# Reading a minibinder's interface with methenyltetrahydrofolate cyclohydrolase

The target is a methenyltetrahydrofolate cyclohydrolase from Protostomia: MSDQPHHPSENSTTQAKLIDGKKISQDFQKELKVKVDEWVNSGHRRPVLIAVLVGDDPASQKYVHNKMLAARNVGITSETIRMPKTSTEAEVLAKVHQLNEDPQVDGILVQLPVPEGIDERKVCNAVDPRKDVDGFHILNVGKLTLNMDTFVPATALGVIELIKRSNIKTFGKNVLICGRSKNVGLPMAMLLHSDARNELSGGEATVVLCHRNTPPEELEFFAKRADIIISATGVVGLIKPSMIKPGACVIDVGITRITTPEGKSKIVGDVDFEGVSKIAGHITPVPGGVGPMTVAMLMHNTFKAAMDLAKSS

The starting design is a 68-residue minibinder: SEREFERIMDEKSEELFKQLVKASGGTEDEMDEFLMGEDDGEADFTPAELKLMADFKAEEDALRKEFQ

This is the structural model for those sequences.
């Protein structure tokens, strides 16, 4: 009989478990709706989110529309304030100040980008830190760095939620983060390395934070040791199968638009998804992984703002 | 009224989204995540998509005049 025994590579072709970010986001929003409804039924005012949209950028209009739809889905009252593209910085700051002082407003976001001539940092820092649901105010960035209770930027918070809901342990694990942005890489590093006993409970992991100037051989060295890899660089194909510790969790935050040979647009991430899926234990897709989580986490932050404000009145 | 302007703009924004998906040849999920991700400007849009966005801008300007 010439039947071969099972080849070792057959055992190594087990596909990674897909982290279905679209499904997890939907589940999260359903759970959040229950909590928001309970909050209102217990006698509290329904949470309110105000988005300030300055100018006429059509992509920004869709971003805000999607955020307002998510608010409706979870029972958060939402309104968009549209200001002309000719608005001055002083006019935008005055509007933000008005919203800060309005006791009926819980969350405020200013949709970026703002028109040229308006200082984005100044506008972001004008939002009351207690209403800063994007987490962009310097005070909230500072609190995050010190592992204090604060608003976590939505993408970073979404990655944490994906890890949690996938039952992936972080205690004592090696985590590689590729990308050092203030809104994703840095928050992730702070959340995952921190002591679990902090106000903003930490992951108790060993974290390596890499960036575009990390030598390729050092990146590969750290990746091969990582139990969890989070990549947020926008470099297509940065994370390759040869770099992956078998059974690792691979989270792809990258969003890069490419054109197929057929002339169609497609988005991809930083990770060679097909190849890495054969080695990893868990993997996020692009689309349908981290991206869907962002709006759900913004709603979480809005509800947090409402609860926190109610405690201080 | 300001509420009526915002409602009309929401409808037009949804129409634009459907047009962008069609022009891209991709999926709604891909367009959603592209639009919701970090976008540094027009360099990532095709000429057909840029035209759709310019037409939307012109419609908004016209509508804003009506609601003055």
């Amino acid at each position: 009989m010439s039947d071969q025994p099972h080849h070792p590579s057959e055992n190594s072709t087990t596909q990674a478990k897909l982290i279905d970010g679209k499904k997890i986001s939907q589940d999260f929003q359903k759970e959040l709706k229950v909590k928001v409804d309970e909050w209102v039924n217990s006698g509290h005012r329904r949470p309110v989110l105000i988005a300030v949209l300055v100018g006429d950028d059509p992509a920004s209009q869709k971003y805000v529309h999607n955020k307002m739809l998510a608010a409706r889905n979870v029972g958060i009252t939402s309104e968009t304030i549209r200001m002309p593209k000719t608005s001055t910085e002083a006019e935008v700051l005055a509007k933000v100040h008005q919203l800060n002082e309005d006791p009926q407003v819980d969350g405020i976001l200013v949709q970026l980008p703002v028109p040229e001539g308006i200082d984005e940092r100044k506008v972001c820092n004008a939002v009351d830190p207690r209403k800063d649901v994007d987490g962009f105010h310097i005070l909230n960035v500072g609190k995050l760095t010190l592992n204090m209770d604060t608003f976590v930027p939505a993408t970073a918070l979404g990655v944490i939620e994906l890890i949690k809901r996938s039952n992936i342990k972080t205690f004592g694990k090696n985590v590689l983060i590729c990308g050092r942005s203030k809104n994703v890489g840095l928050p992730m590093a702070m959340l995952l390395h921190s002591d679990a006993r902090n106000e903003l409970s930490g992951g108790e992991a060993t974290v390596v934070l890499c960036h575009r100037n990390t030598p390729p051989e050092e990146l590969e060295f750290f990746a091969k040791r990582a139990d969890i890899i989070i990549s947020a660089t926008g470099v297509v194909g940065l994370i390759k199968p040869s770099m992956i510790k078998p059974g690792a969790c691979v989270i792809d935050v990258g969003i890069t638009r490419i054109t197929t040979p057929e002339g169609k647009s497609k988005i991809v991430g930083d990770v060679d998804f097909e190849g890495v899926s054969k080695i990893a234990g868990h993997i996020t897709p692009v689309p349908g992984g981290v991206g869907p989580m962002t709006v759900a986490m913004l709603m979480h932050n809005t509800f947090k703002a409402a609860m926190d404000l109610a405690k201080s009145s | 009224s300001e509420r009526e302007f915002e409602r009309i703009m929401d409808e037009k924004s949804e129409e634009l989204f459907k047009q962008l998906v069609k022009a891209s040849g991709g999926t709604e999920d891909e367009m959603d995540e592209f639009l919701m991700g970090e976008d540094d400007g027009e360099a990532d849009f095709t000429p057909a998509e840029l035209k759709l966005m310019a037409d939307f801008k012109a419609e908004e300007d016209a509508l804003r005049k009506e609601f003055q």

The site includes a helical stretch of the target, from Pro58 to Asn66, and a strand-and-loop surface bearing Ile255, Arg257, Ser265 to Ile267, and Pro287. The binder's first and third helices lie against the helical stretch, while its second reaches both surfaces.

All structures and outcomes here come from computation, with no affinity measured. Each variant is compared with its parent, the best design so far. Residues belong to the binder unless marked as the target's.

## 1. Positions 30 and 49

With isoleucine in place of Glu30 and tyrosine in place of Glu49, we'd expect binding to be far weaker than the parent's. Glu30 ordinarily rests against target Lys266, Ile267 and Pro287, and Glu49 forms a salt bridge with target Arg257. Removing acids beside these basic residues may be costly, but the variant cannot be placed reliably, and it is dropped.

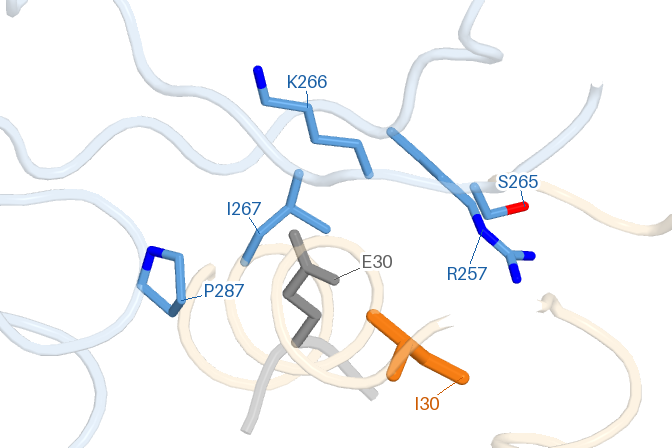
Isoleucine (orange) in place of Glu30 (gray), overlaid on the parent's pose near target Lys266, Ile267 and Pro287 (blue). Dashes in these pictures mark polar contacts in a single prediction; the discussion ignores those that don't recur across predictions.

## 2. Positions 24 and 35

Built with glutamine in place of Ser24 and isoleucine in place of Leu35, this variant is predicted to be much the weaker binder. In the parent, Ser24 makes a backbone-to-backbone hydrogen bond with target Ser265, and Leu35 lies against target Ala59 and Lys62. Isoleucine branches closer to the backbone and may fit the second helix poorly, though there is no dependable model to check. The parent stays.

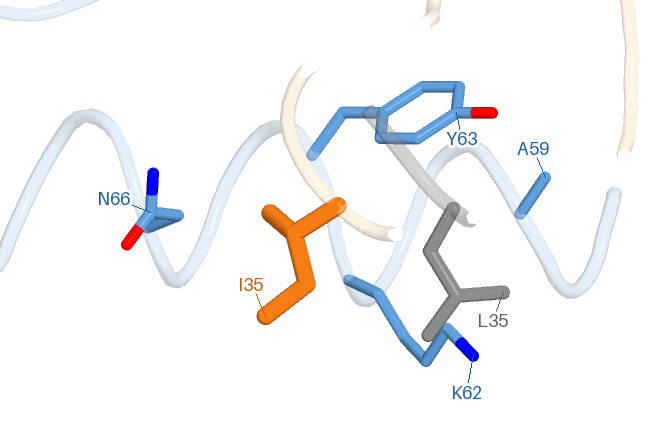
Isoleucine in place of Leu35, with target Ala59, Lys62, Tyr63 and Asn66.

## 3. Positions 29 and 36

Valine in place of both Asp29 and Met36 renders the binder less potent in the prediction. Valine cannot reproduce Asp29's salt bridge with target Lys22, and it is shorter than Met36, which reaches target Tyr63. Two valines could also destabilize the second helix. The variant's placement is uncertain, and neither mutation is kept.

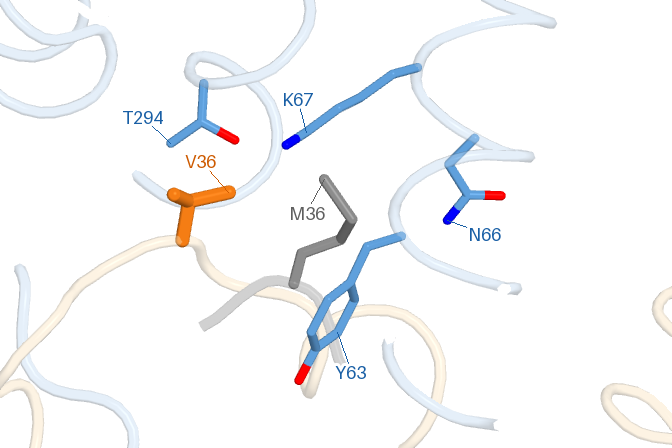
Valine in place of Met36, overlaid on the parent's pose near target Tyr63, Asn66 and Thr294.

## 4. Positions 13 and 37

For leucine in place of Ser13 and glutamine in place of Gly37, the computed effect on binding is strongly favorable. Ser13, in the first helix, only grazes target Gln61, Lys62 and His65, whereas leucine sits against them. In the loop, Gln37 likewise turns a glancing contact with target Ile255 into packing. Both plausibly fill vacant space, though their contributions cannot be separated. This variant becomes the parent.

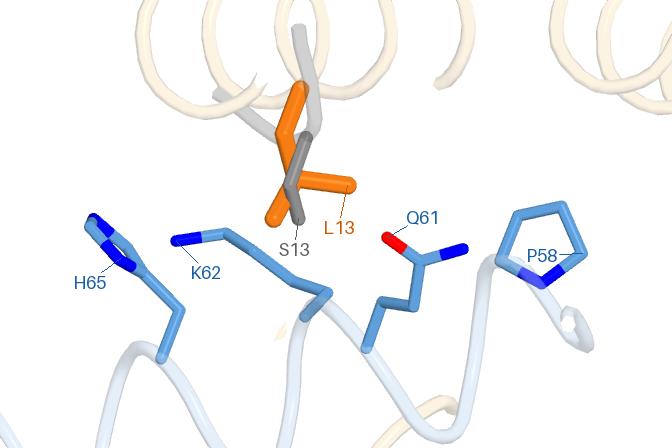
Leucine in place of Ser13, with target Gln61, Lys62 and His65.

## 5. Position 36

With phenylalanine in place of Met36, the binder is predicted to bind more weakly than the parent. The ring keeps the contact with target Tyr63 and adds target Asn66, so lost contact is not the explanation. A rigid aromatic group may suit this space less well than a flexible chain. Methionine stays.

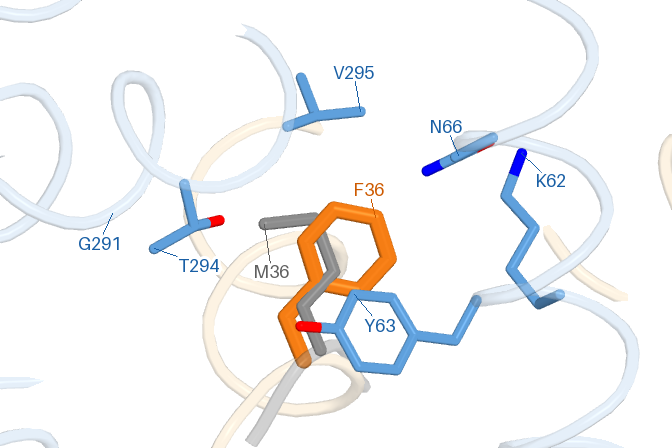
Phenylalanine in place of Met36, with target Tyr63, Asn66 and Thr294.

## 6. Position 39

Histidine in place of Asp39 is favorable for predicted binding. The loop aspartate has no consistent partner, and histidine merely brushes target Ala59, so direct contacts explain little. Elsewhere, Asp10 settles against target His65 and Met36 against target Thr294, although Glu38 approaches the like-charged target Glu120. Removing a charge may let this acidic loop rearrange. His39 is carried forward.

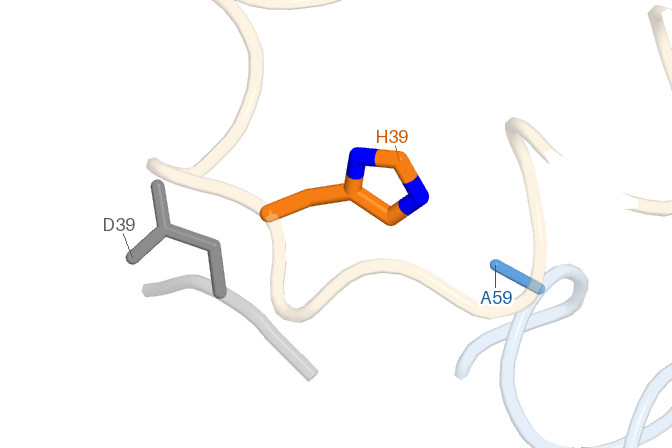
Histidine in place of Asp39 near target Ala59, with the parent overlaid on the new pose.

## 7. Positions 33 and 45

With phenylalanine in place of Glu33 and leucine in place of Phe45, we'd expect far weaker binding. Glu33 fits against target Pro287 and Gly291 and hydrogen-bonds to the backbone of target Gly288, while Phe45 only skims target Arg257. A phenylalanine side chain cannot make that bond, which casts suspicion on position 33, but no trustworthy pose emerges. The parent stands.

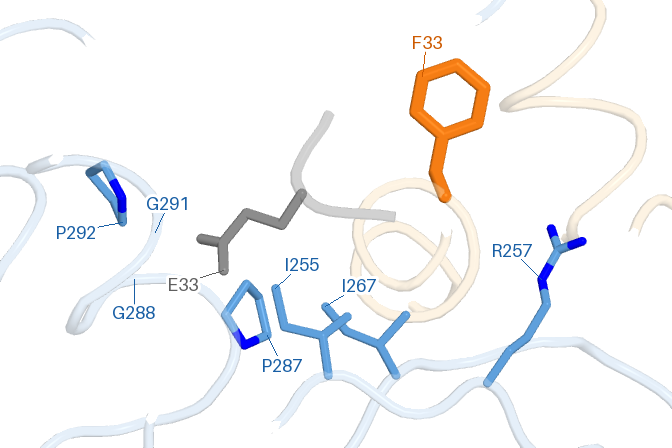
Phenylalanine in place of Glu33, overlaid on the parent's pose near target Pro287, Gly288 and Gly291.

## 8. Position 30

The variant with aspartate in place of Glu30 is modelled as neither stronger nor weaker than its parent. The shorter acid retains the hydrogen bond to target Ile267's backbone and the packing with target Ile267 and Pro287, and also meets target Lys266. Either length seems to serve, and Glu30 remains.

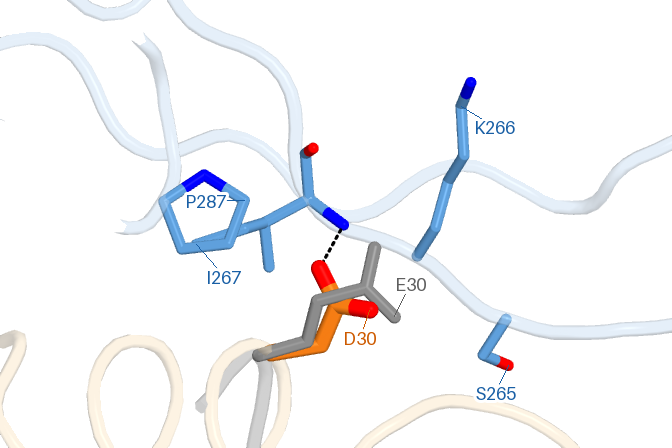
Aspartate in place of Glu30, with target Lys266, Ile267 and Pro287.

## 9. Positions 33 and 36

Tryptophan in place of Glu33 and isoleucine in place of Met36 render the binder far less potent in the prediction. The parent's Glu33 bonds to target Gly288, and its Met36 touches target Tyr63, Gly291 and Thr294. Tryptophan may be too bulky so near the target's backbone, but the new contacts are unresolved and isoleucine may share the blame. Both are discarded.

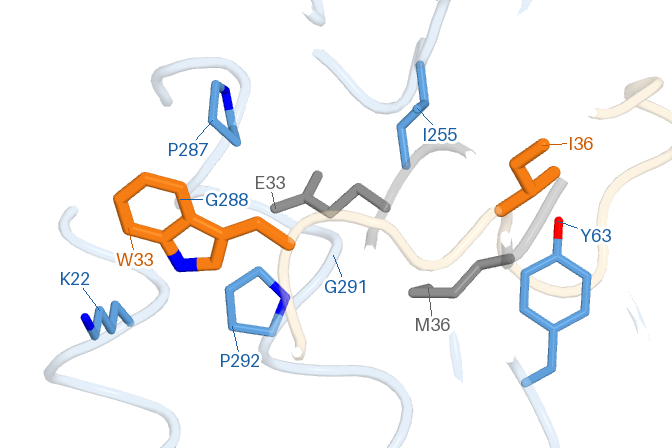
Tryptophan in place of Glu33 and isoleucine in place of Met36, with target Tyr63, Pro287, Gly288 and Gly291.

## 10. Positions 17 and 26

For glycine in place of Phe17 and methionine in place of Gly26, the computed verdict is favorable. Position 17 gives up most of its contact with target Lys62. In the loop, however, Gly26 hardly reaches target Ser265, whereas Met26 lies across target Arg257, Ser265 and Ile267. Phe34 also gains contact with target Ile267, and Phe45 with target Ala59. The added packing may outweigh the loss, though neither mutation is tested alone. Both pass into the new parent.

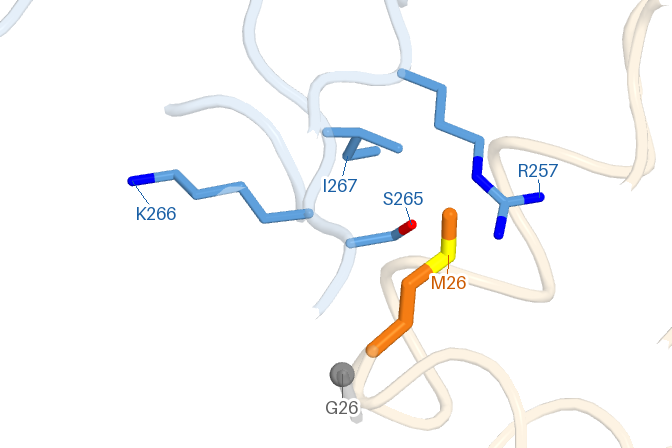
Methionine in place of Gly26, with target Arg257, Ser265 and Ile267.

## 11. Positions 26 and 34

With leucine in place of Met26 and isoleucine in place of Phe34, the binder is expected to bind more weakly. Both original residues touch target Arg257 and Ile267. Leu26 trades target Ile267 for Lys266, Ile34 loses target Arg257, and Ser24's backbone bond to target Ser265 disappears. The branched replacements seem less able to span this surface, and neither is kept.

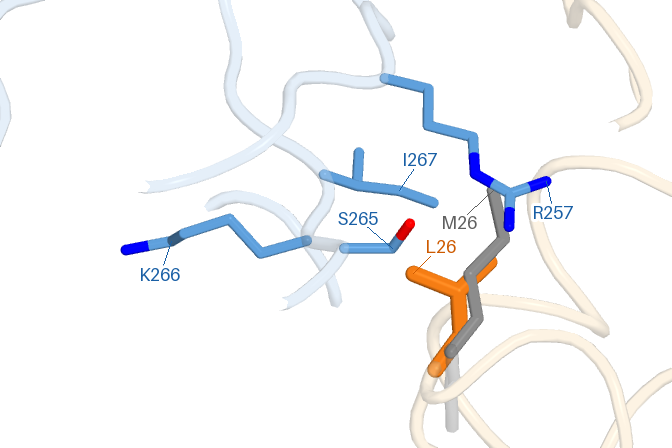
Leucine in place of Met26, with target Arg257, Ser265, Lys266 and Ile267.

## 12. Positions 6 and 39

Tyrosine in place of Glu6, together with proline in place of His39, is unfavorable for predicted binding. Tyrosine still leans on target Arg82 but forfeits the salt bridge. Pro39 has no stable contact, and nearby Gln37 loses its hydrogen bond to target Ile255's backbone. Lost charge pairing or a stiffer loop could be responsible. The parent is retained.

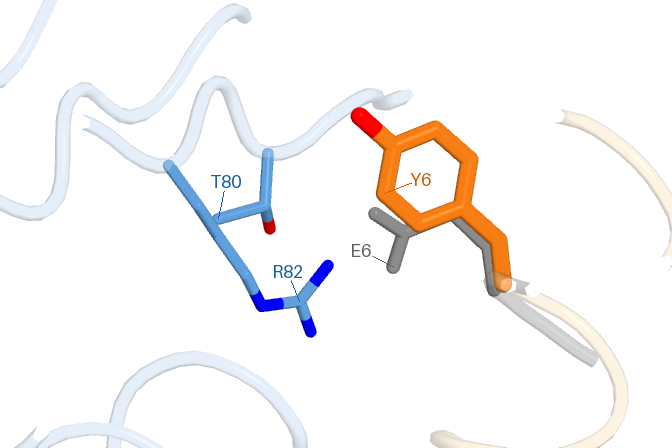
Tyrosine in place of Glu6, with target Thr80 and Arg82.

## 13. Positions 33 and 57

With asparagine in place of Glu33 and tyrosine in place of Lys57, we'd expect weaker binding. Asn33 preserves the bond to target Gly288 but loses target Gly291. Lys57, in the third helix, contacts target Asp56 and Pro58, whereas Tyr57 meets target Gln61, Lys62 and His65, hydrogen-bonding to the last. The binder shifts and Glu6 separates from target Arg82, so the new contacts apparently displace useful ones. The parent stays.

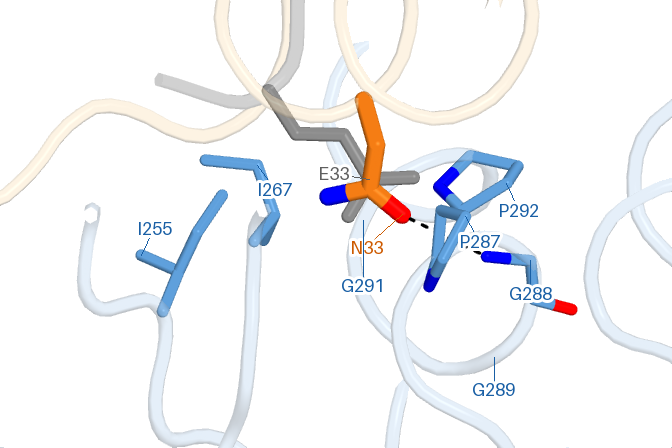
Asparagine in place of Glu33, with target Pro287, Gly288 and Gly291.

## 14. Position 36

Built with alanine in place of Met36, this variant is predicted to bind about as well as its parent. Alanine still touches target Tyr63 but no longer reaches target Gly291 or Thr294, suggesting that those contacts add little. Given the phenylalanine result, this position seems to tolerate trimming better than added bulk. Met36 is retained.

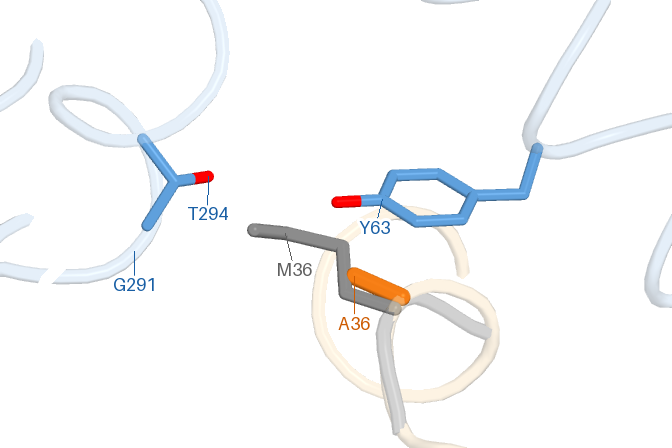
Alanine in place of Met36, with target Tyr63, Gly291 and Thr294.

## 15. Positions 13 and 34

Tryptophan in place of Leu13 and valine in place of Phe34 sharply reduce the binder's predicted potency. Tryptophan keeps leucine's partners and adds a hydrogen bond to target His65, but valine loses target Arg257 and scarcely reaches target Ile267. The binder moves, breaking the salt bridge between Glu6 and target Arg82. Crowding at 13, a gap at 34, or both may be responsible. Neither mutation is adopted.

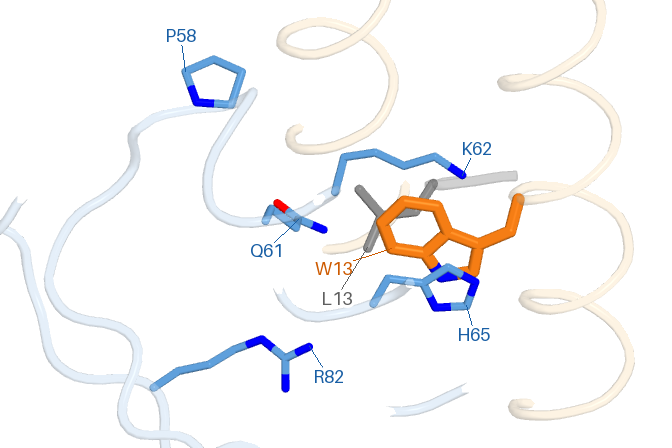
Tryptophan in place of Leu13, with target Gln61, Lys62, His65 and Arg82.

## The best design

Variant 10 ranks highest, with a confidently modelled interface and far better predicted binding than the start. It carries Leu13, Gly17, Met26, Gln37 and His39.

Its sequence is: SEREFERIMDEKLEELGKQLVKASGMTEDEMDEFLMQEHDGEADFTPAELKLMADFKAEEDALRKEFQ

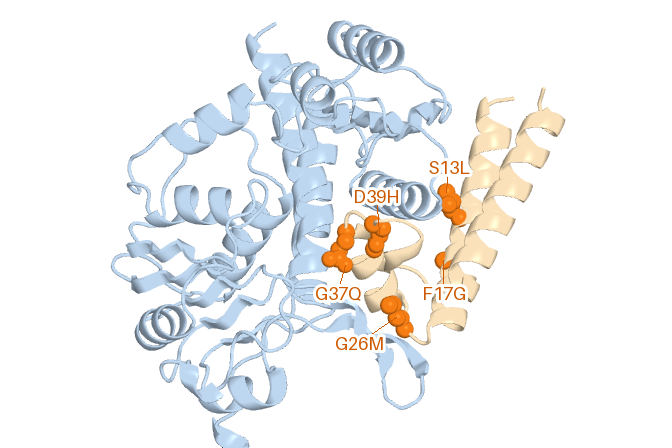
The final complex, with the target pale blue, the binder pale orange and side chains that differ from the start as orange spheres.

## What this target wants

The predictions favor hydrophobic packing on both surfaces: leucine at 13 against the target's helix, and methionine at 26 with phenylalanine at 34 across target Arg257 and Ile267. They also favor glutamine at 37, beside target Ile255, and histidine over aspartate at 39.

The preferred designs keep acids at 6, 29 and 49, facing target Arg82, Lys22 and Arg257, respectively. Glutamate at 33 and either acid at 30 supply hydrogen bonds to the target's backbone. Position 36 accepts methionine or alanine.

The predictions argue against aromatic rings at 33 or 36, tryptophan at 13, smaller branched residues at 34, and proline at 39. Most of these preferences rest on paired mutations, so they are less certain than the single comparisons at 30, 36 and 39.